# Design review: an antibody Fv against TonB

The target is TonB from Prevotellaceae, possibly a single domain of it. TonB proteins relay energy to outer-membrane transporters.

Target sequence: MRTITTTSSQGKSLDEVEVISKDAIAPKFMGNQDFGAFLMWIGNHLEYPSGHENEDARVVVAFTISNEGTITDIQILQEPSNPQFGQQVVKLLKQCPRWAPGRLASGKPTDIRYTLPIRFSKTRK

Starting Fv: VH: EVQLVQSGAEVKKPGESLKISCQAFGYNPKYSYMEWIRQMPGQGLEWIGLIRPLDSDTNYNENFKGQATLSADKSSSTAYLQWSSLKASDTAMYFCARELPIYLFFDALVYWGQGTMVTVSS VL: DVVMTQTPLSLPVTPGEPASISCTSGQSLVDSEGDTLLHWYLQKPGQSPKLLIYKASNRFSGVPDRFSGSGSGTDFTLKISRVEAEDVGVYFCSQGVDELYTFGQGTKLEIK

This is the structural model for those sequences.
Amino acid sequence: MRTITTTSSQGKSLDEVEVISKDAIAPKFMGNQDFGAFLMWIGNHLEYPSGHENEDARVVVAFTISNEGTITDIQILQEPSNPQFGQQVVKLLKQCPRWAPGRLASGKPTDIRYTLPIRFSKTRK
Amino acid sequence: EVQLVQSGAEVKKPGESLKISCQAFGYNPKYSYMEWIRQMPGQGLEWIGLIRPLDSDTNYNENFKGQATLSADKSSSTAYLQWSSLKASDTAMYFCARELPIYLFFDALVYWGQGTMVTVSS
Amino acid sequence: DVVMTQTPLSLPVTPGEPASISCTSGQSLVDSEGDTLLHWYLQKPGQSPKLLIYKASNRFSGVPDRFSGSGSGTDFTLKISRVEAEDVGVYFCSQGVDELYTFGQGTKLEIK
């Protein structure tokens, strides 16, 4: 199997998301941007479900950056009882710009799978 | 692509009022808090307050209550800071800054405006 | 109000040498969900502040890996493994517990 899987759990740091084999190259958002730039893109484009803007919600999503640089295999791992929050996440990820794919040490493109917690919060205090 | 653009520098006299603006580009800002911070010449950063354009939820630094008023127009993606009865000690660079609405960076201020210099001289 | 104290206030450094800046708070910066709301900013001369480190230890997008943050609770450290000329400016720590933001006094890093 030539797929490297990297999982970000529980809102941990970008450094933990970047823990990929030292012989492998991580995917690059929009060709040349790091994972943090992707997170900013999510934050700038994600919409709340209409009528639910004052609710806190946590969605954990898994997805693959394919060897062709596209997001595939989107799976909601955790969501609130209101499915609209997960639906907003899926809708946004389907609109994601193309990536430069991850690469194995050999230089061959490979699938890389991520798990990402996303919080819809009115306030954290 | 994402930008916060502030209104231009102002020169004021003591007792005058101030209204400066911060316009967001490249995203819809209504879901996230907009923060206002000032910096007196040669000094550190002072937090003034925050506003969420969605519902005008606001909170102020207690030291500036009664002087600062925050407002927002979500249709124009613009936030405003008003300051009543300026004093010479209110001479400062005034910044707007924004966190992202999806607490991925929590309350860290990811985007900053270029600043608006306000000079109050008698 | 949460008091944030930075040391040193002035930090002259020879290029290529390490630098370390301390930030301490009067109370814990851990929120009810276990997240640490301590951030670091760099204000280069003539510029607005820019986010450097969020949640004590996470480098923001585009920040060089010579910058690292550590600490928990009330005591925090920003380290630069090898200072470069472009690192000149004022470093601020901040907190946002209870929706009230407080900044440290700032540490002016200079090349000597």

The site includes a helical face from G36 to N44, the loop that follows it, and a strand around R119 leading into a basic tail. Binder residues carry H: (heavy chain) or L: (light chain), target residues have no prefix, and numbering is sequential along each chain. All structures and binding outcomes here are computed rather than measured.

## Round 1

For the L:G96S variant, the predicted strength of binding persists. Neither glycine nor serine at this CDR-L3 position makes a steady target contact. Elsewhere, H:R52 moves away from K122. The parent sequence stays.

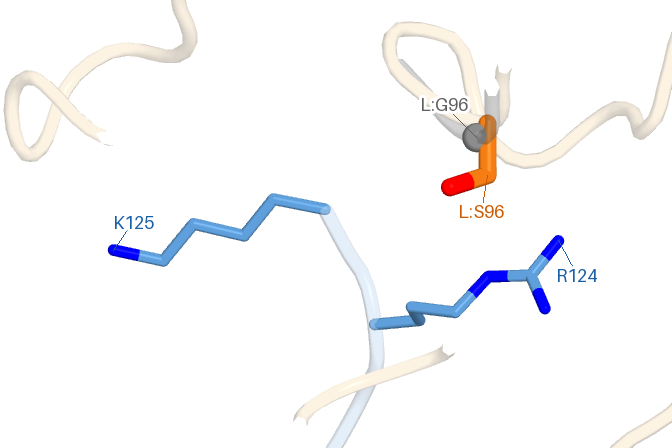
L:G96S near R124 and K125, with the old side chain gray, the new one orange and target residues blue. Here and below, any dashes link polar atoms that lie close in one sampled model; only those that persist from model to model count as bonds in the text.

## Round 2

If we introduce H:Y33N + H:P101L + H:D107G, the model shows tighter binding. In CDR-H3, H:P101 rests against G43, whereas leucine reaches L46 and Y48, a natural match for a hydrophobic side chain. H:N33 only brushes K122 and T123, H:G107 only brushes R124, and L:D31 gains a salt bridge to R119. The leucine is a plausible contributor, but its effect is not isolated. All three substitutions enter the parent sequence.

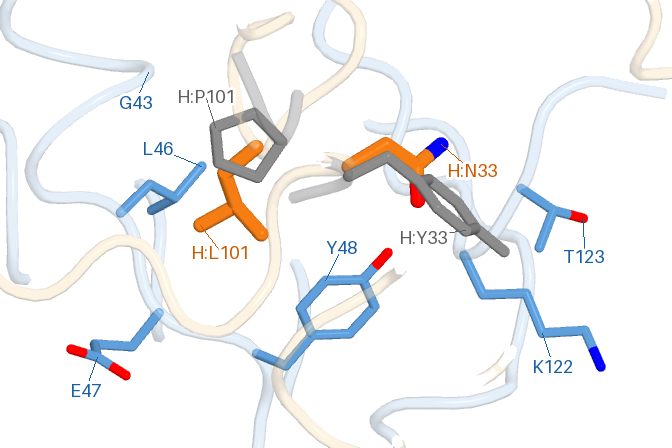
H:P101L and H:Y33N with G43, L46, Y48 and K122.

## Round 3

The L:S61Y mutation is predicted to compromise affinity for the target. This CDR-L2 serine hydrogen-bonds to D34 and lies against G36. Tyrosine touches both but loses that bond, and the L:G62 backbone bond to D34 goes too. The ring is probably too bulky here, and a new H:D57 salt bridge to K125 does not compensate. The substitution is dropped.

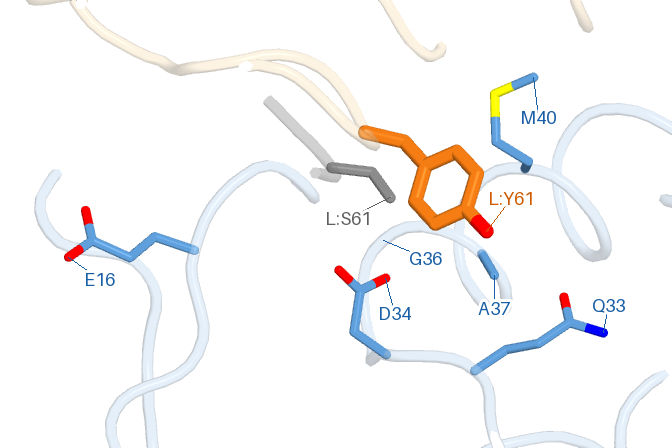
L:S61Y beside D34, G36 and A37.

## Round 4

As far as modelled binding goes, H:Y27M + H:F106W + L:L100D is neutral. Tryptophan in CDR-H3 lies against R119, S121 and R124, where phenylalanine only grazes R119. Methionine in CDR-H1 loosens the contact with N44, and L:D100 stays as marginal to R124 as the leucine. Gains and losses may cancel, and the parent sequence is kept.

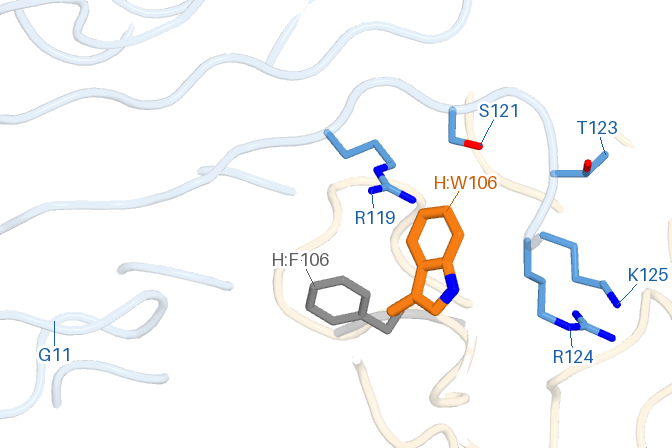
H:F106W with R119, S121 and R124.

## Round 5

For the L:D98Q variant, computed binding strength holds. This CDR-L3 position exchanges a faint contact with K125 for a faint one with R124, so removing its charge breaks no salt bridge. The substitution is not adopted in this round.

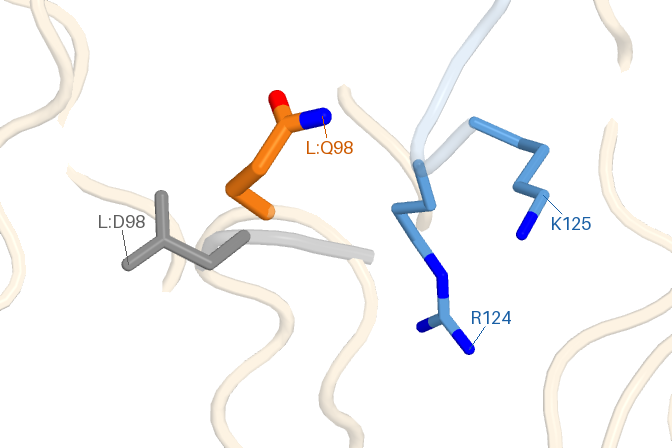
L:D98Q near R124 and K125.

## Round 6

If we introduce H:R52E + H:I102E + L:F60R, we see far looser predicted binding, and the model cannot place the Fv reliably. In the parent sequence, H:R52 hydrogen-bonds to N54 and the E53 backbone, H:I102 sits against L46, I118 and F120, and L:F60 covers M40. Putting charges at two hydrophobic contacts and an acid near E53 could each be costly, though the blame cannot be divided. None is kept.

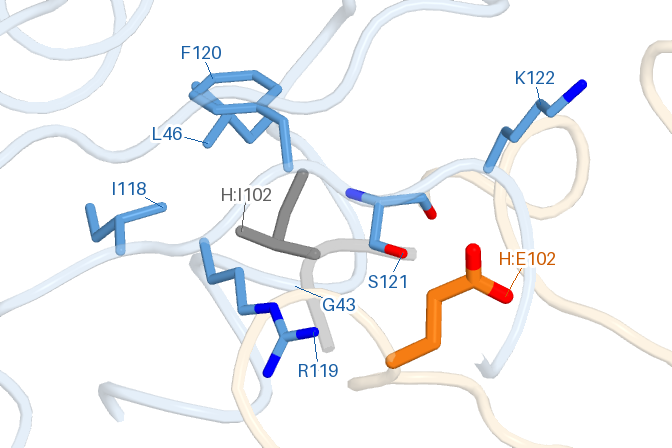
H:I102E laid onto the earlier design's pose, with L46, I118 and F120.

## Round 7

The H:L100I + L:D35E + L:S61G combination lowers predicted affinity. Isoleucine keeps the leucine's contacts with M40 and G43. The longer acid in CDR-L1 loses the salt bridge to R119, glycine gives up the hydrogen bond to D34, and H:L101 leaves Y48. These losses may add up, and the parent sequence stands.

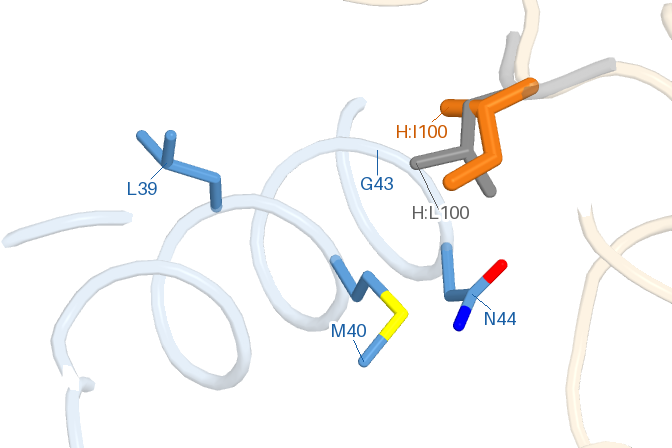
H:L100I against M40 and G43.

## Round 8

For modelled binding, H:Y27F + H:L54R + L:N58R is detrimental. L:R58 gains a salt bridge to D15, but H:F27 and H:R54 largely lose their predecessors' contacts with N44 and E53, respectively. The pose shifts, breaking the hydrogen bonds from H:Y31 to E47 and from H:R52 to E53 and N54. A second arginine in CDR-H2, close to K122, may be unfavorable. The set is discarded.

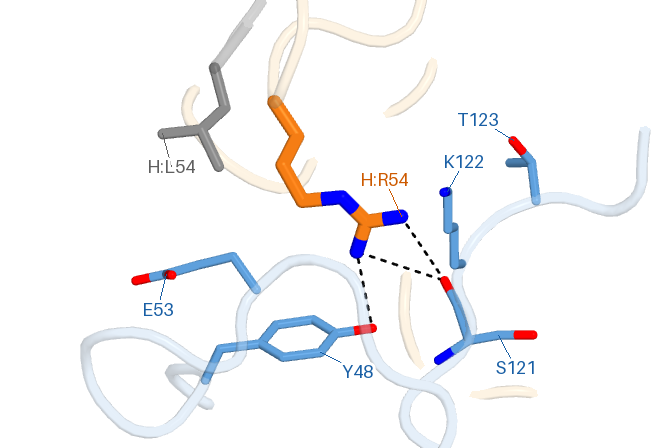
H:L54R near E53 and K122.

## Round 9

With H:Y27D, the expected strength of binding persists. Aspartate only skims N44 and H45, and the pose shifts. H:K30 gains a salt bridge to E47, while H:L101 leaves Y48 and H:I102 leaves L46. The ring at H:27 appears dispensable, but the parent sequence is unchanged.

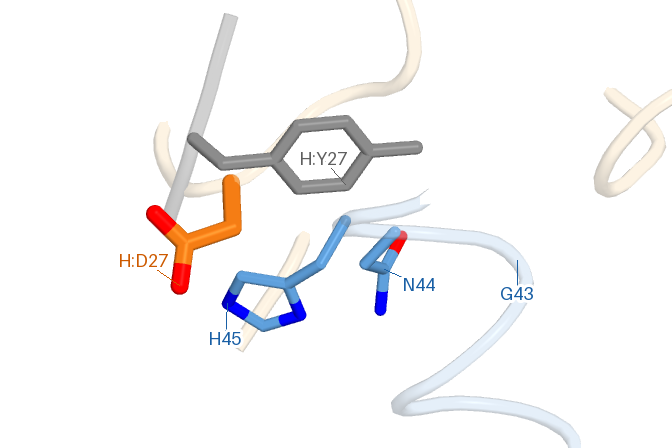
H:Y27D beside N44 and H45.

## Round 10

Introducing H:R98T + L:Y54F + L:F60Y gives looser binding in the model. Threonine at the base of CDR-H3 loses the arginine's hydrogen bond to N44, presumably for lack of reach. Framework residue L:F54 leaves D15, while L:Y60 still covers M40. H:L100 also loses M40, and H:R52 loses N54. A weakened hold on the helix is one possible cause. None is carried forward.

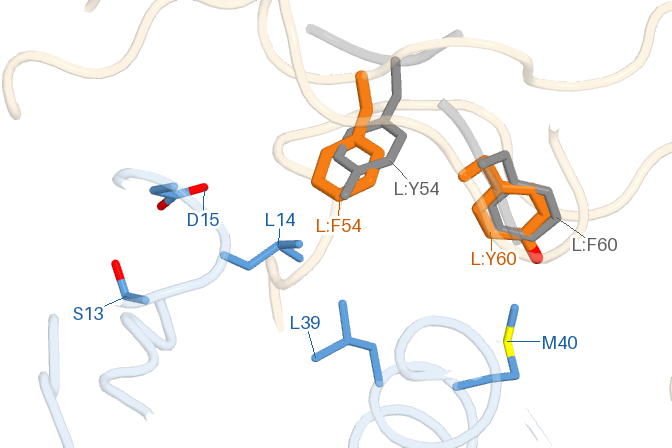
L:Y54F and L:F60Y with L14, D15, L39 and M40.

## Round 11

The H:I102G mutation boosts predicted affinity. The isoleucine's contacts with L46, I118 and F120 give way to a backbone-to-backbone hydrogen bond with R119. Glycine probably lets CDR-H3 approach the strand closely enough to pair with it, which seems worth more than the hydrophobic packing. This variant becomes the parent sequence.

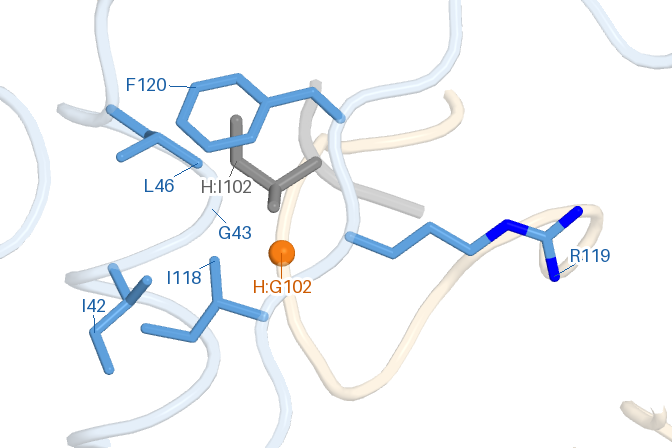
H:I102G with L46, I118, R119 and F120.

## Round 12

As far as computed binding goes, H:R52W + L:S61A + L:G96F is neutral. Tryptophan keeps contact with K122 but loses the hydrogen bonds to E53 and N54. Alanine keeps G36 but loses D34, and L:F96 lacks the glycine's backbone bond to R124. In the shifted pose, H:Y31 loses its bond to E47, while H:N33 bonds to the K122 backbone and H:Y111 reaches M40. These gains may offset the losses. The parent sequence stays.

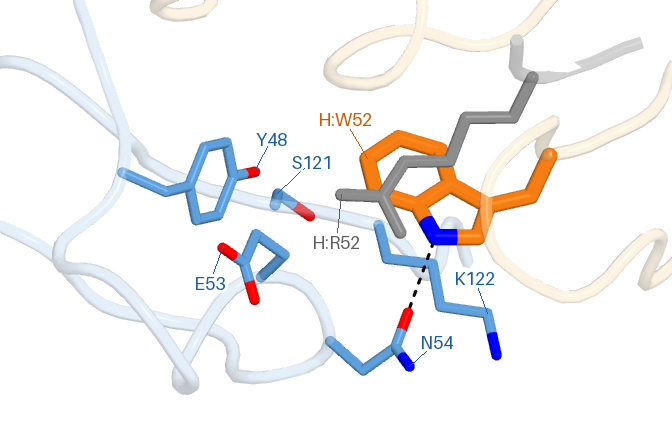
H:R52W with E53, N54 and K122.

## Round 13

For L:D98Q, now on a parent sequence carrying H:G102, the predicted strength of binding grows. As in round 5, a faint K125 contact becomes a faint R124 contact. Elsewhere, H:R98 regains its hydrogen bond to N44, and L:E99 leaves R124 and K125. The glutamine's own contacts do not explain the gain, which may be indirect and dependent on background. The substitution is kept.

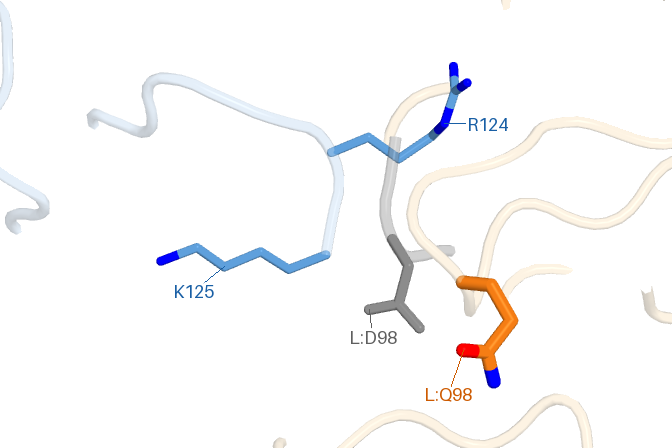
L:D98Q with R124 and K125.

## Round 14

If we introduce H:Y31W + H:R98L + L:S61V, modelled binding is far looser. Each substitution removes a hydrogen bond: H:Y31 to E47, H:R98 to N44 and L:S61 to D34. Tryptophan retains only Y48, the pose shifts, and H:D55 loses its salt bridge to K122. Losing several polar anchors together is the likely cause. The parent sequence is retained.

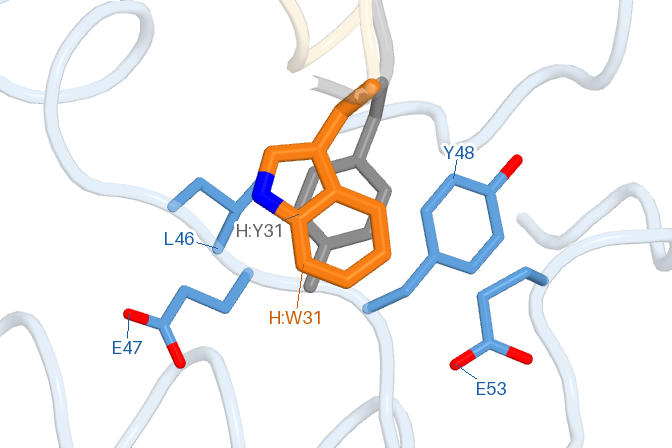
H:Y31W with E47, Y48 and E53.

## Round 15

The H:P29F + H:L50G + L:Y54F combination is predicted to spare affinity. H:29 has no steady target contact before or after, H:50 stays marginal to R124, and L:54 loses only a glancing contact with L39. H:N28 gains hydrogen bonds to the H45 and L46 backbone, perhaps balancing the loss of H:Y31's bond to E47 and H:L101's contact with Y48. None is adopted.

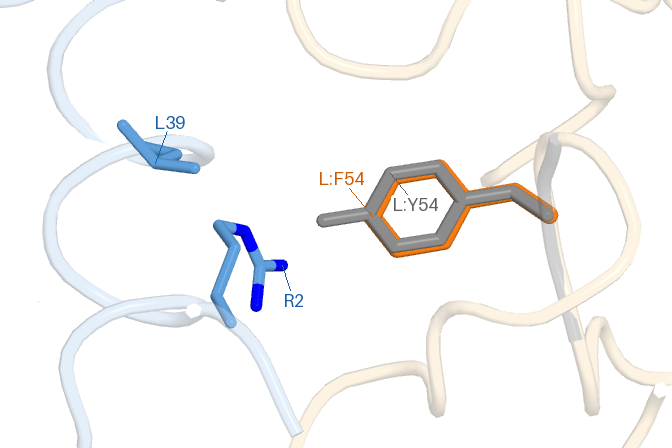
L:Y54F near R2 and L39.

## Round 16

For computed binding, H:Y27R is neutral. Arginine lies against H45 instead of N44. H:L100 and H:Y111 add contacts with the helix, while L:D35 loses its salt bridge to R119. H:27 thus appears to tolerate either charge, and the parent sequence stays.

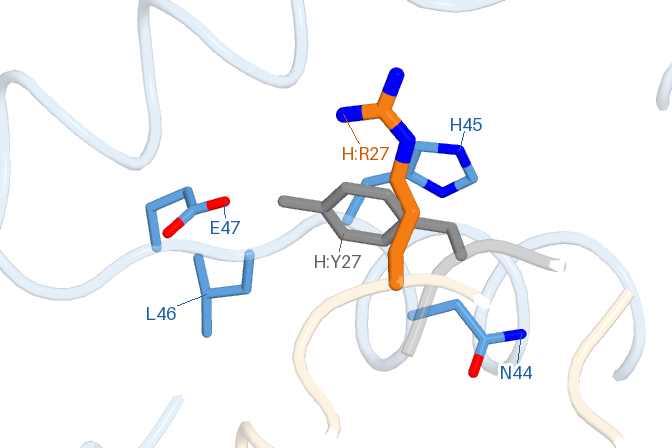
H:Y27R beside N44 and H45.

## What the predictions favor

The best design comes from round 13 and carries H:Y33N + H:P101L + H:I102G + H:D107G + L:D98Q. It is predicted to bind far better than the starting Fv, with a confidently modelled interface.

Final Fv: VH: EVQLVQSGAEVKKPGESLKISCQAFGYNPKYSNMEWIRQMPGQGLEWIGLIRPLDSDTNYNENFKGQATLSADKSSSTAYLQWSSLKASDTAMYFCARELLGYLFFGALVYWGQGTMVTVSS VL: DVVMTQTPLSLPVTPGEPASISCTSGQSLVDSEGDTLLHWYLQKPGQSPKLLIYKASNRFSGVPDRFSGSGSGTDFTLKISRVEAEDVGVYFCSQGVQELYTFGQGTKLEIK

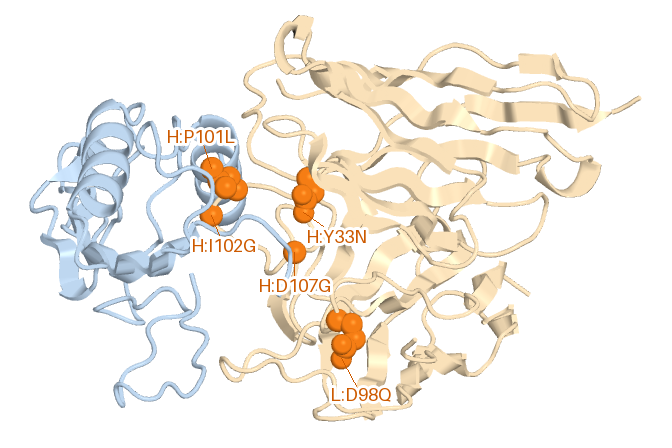
The whole final complex, with the target pale blue, the binder pale orange and side chains that differ from the start as orange spheres.

The predictions favor hydrophobic side chains along the helix and the loop after it. H:L100, H:F105, H:V110 and L:F60 surround M40, H:L104 meets L39, I42 and L116, and H:L101 reaches L46 and Y48. At H:102 they favor glycine, whose backbone pairs with R119. Only H:I102G and L:D98Q improve predicted binding as single substitutions, the latter only with H:G102 present.

Polar partners complete the interface: H:R98 and H:Y111 for N44, H:Y31 for E47, and a small residue at L:61, preferably serine, beside D34. Acids meet the basic residues, with H:D55 and H:D57 at K122, H:E35 at R124 and L:D35 at R119, although that last bridge can be lost without a predicted penalty. H:27 is permissive.

The predictions argue against a bulky ring at L:61. From combined substitutions only, they also caution against replacing H:R98, placing charges at H:102 and L:60, and stripping the hydrogen bonds to D34, N44 and E47 all at once.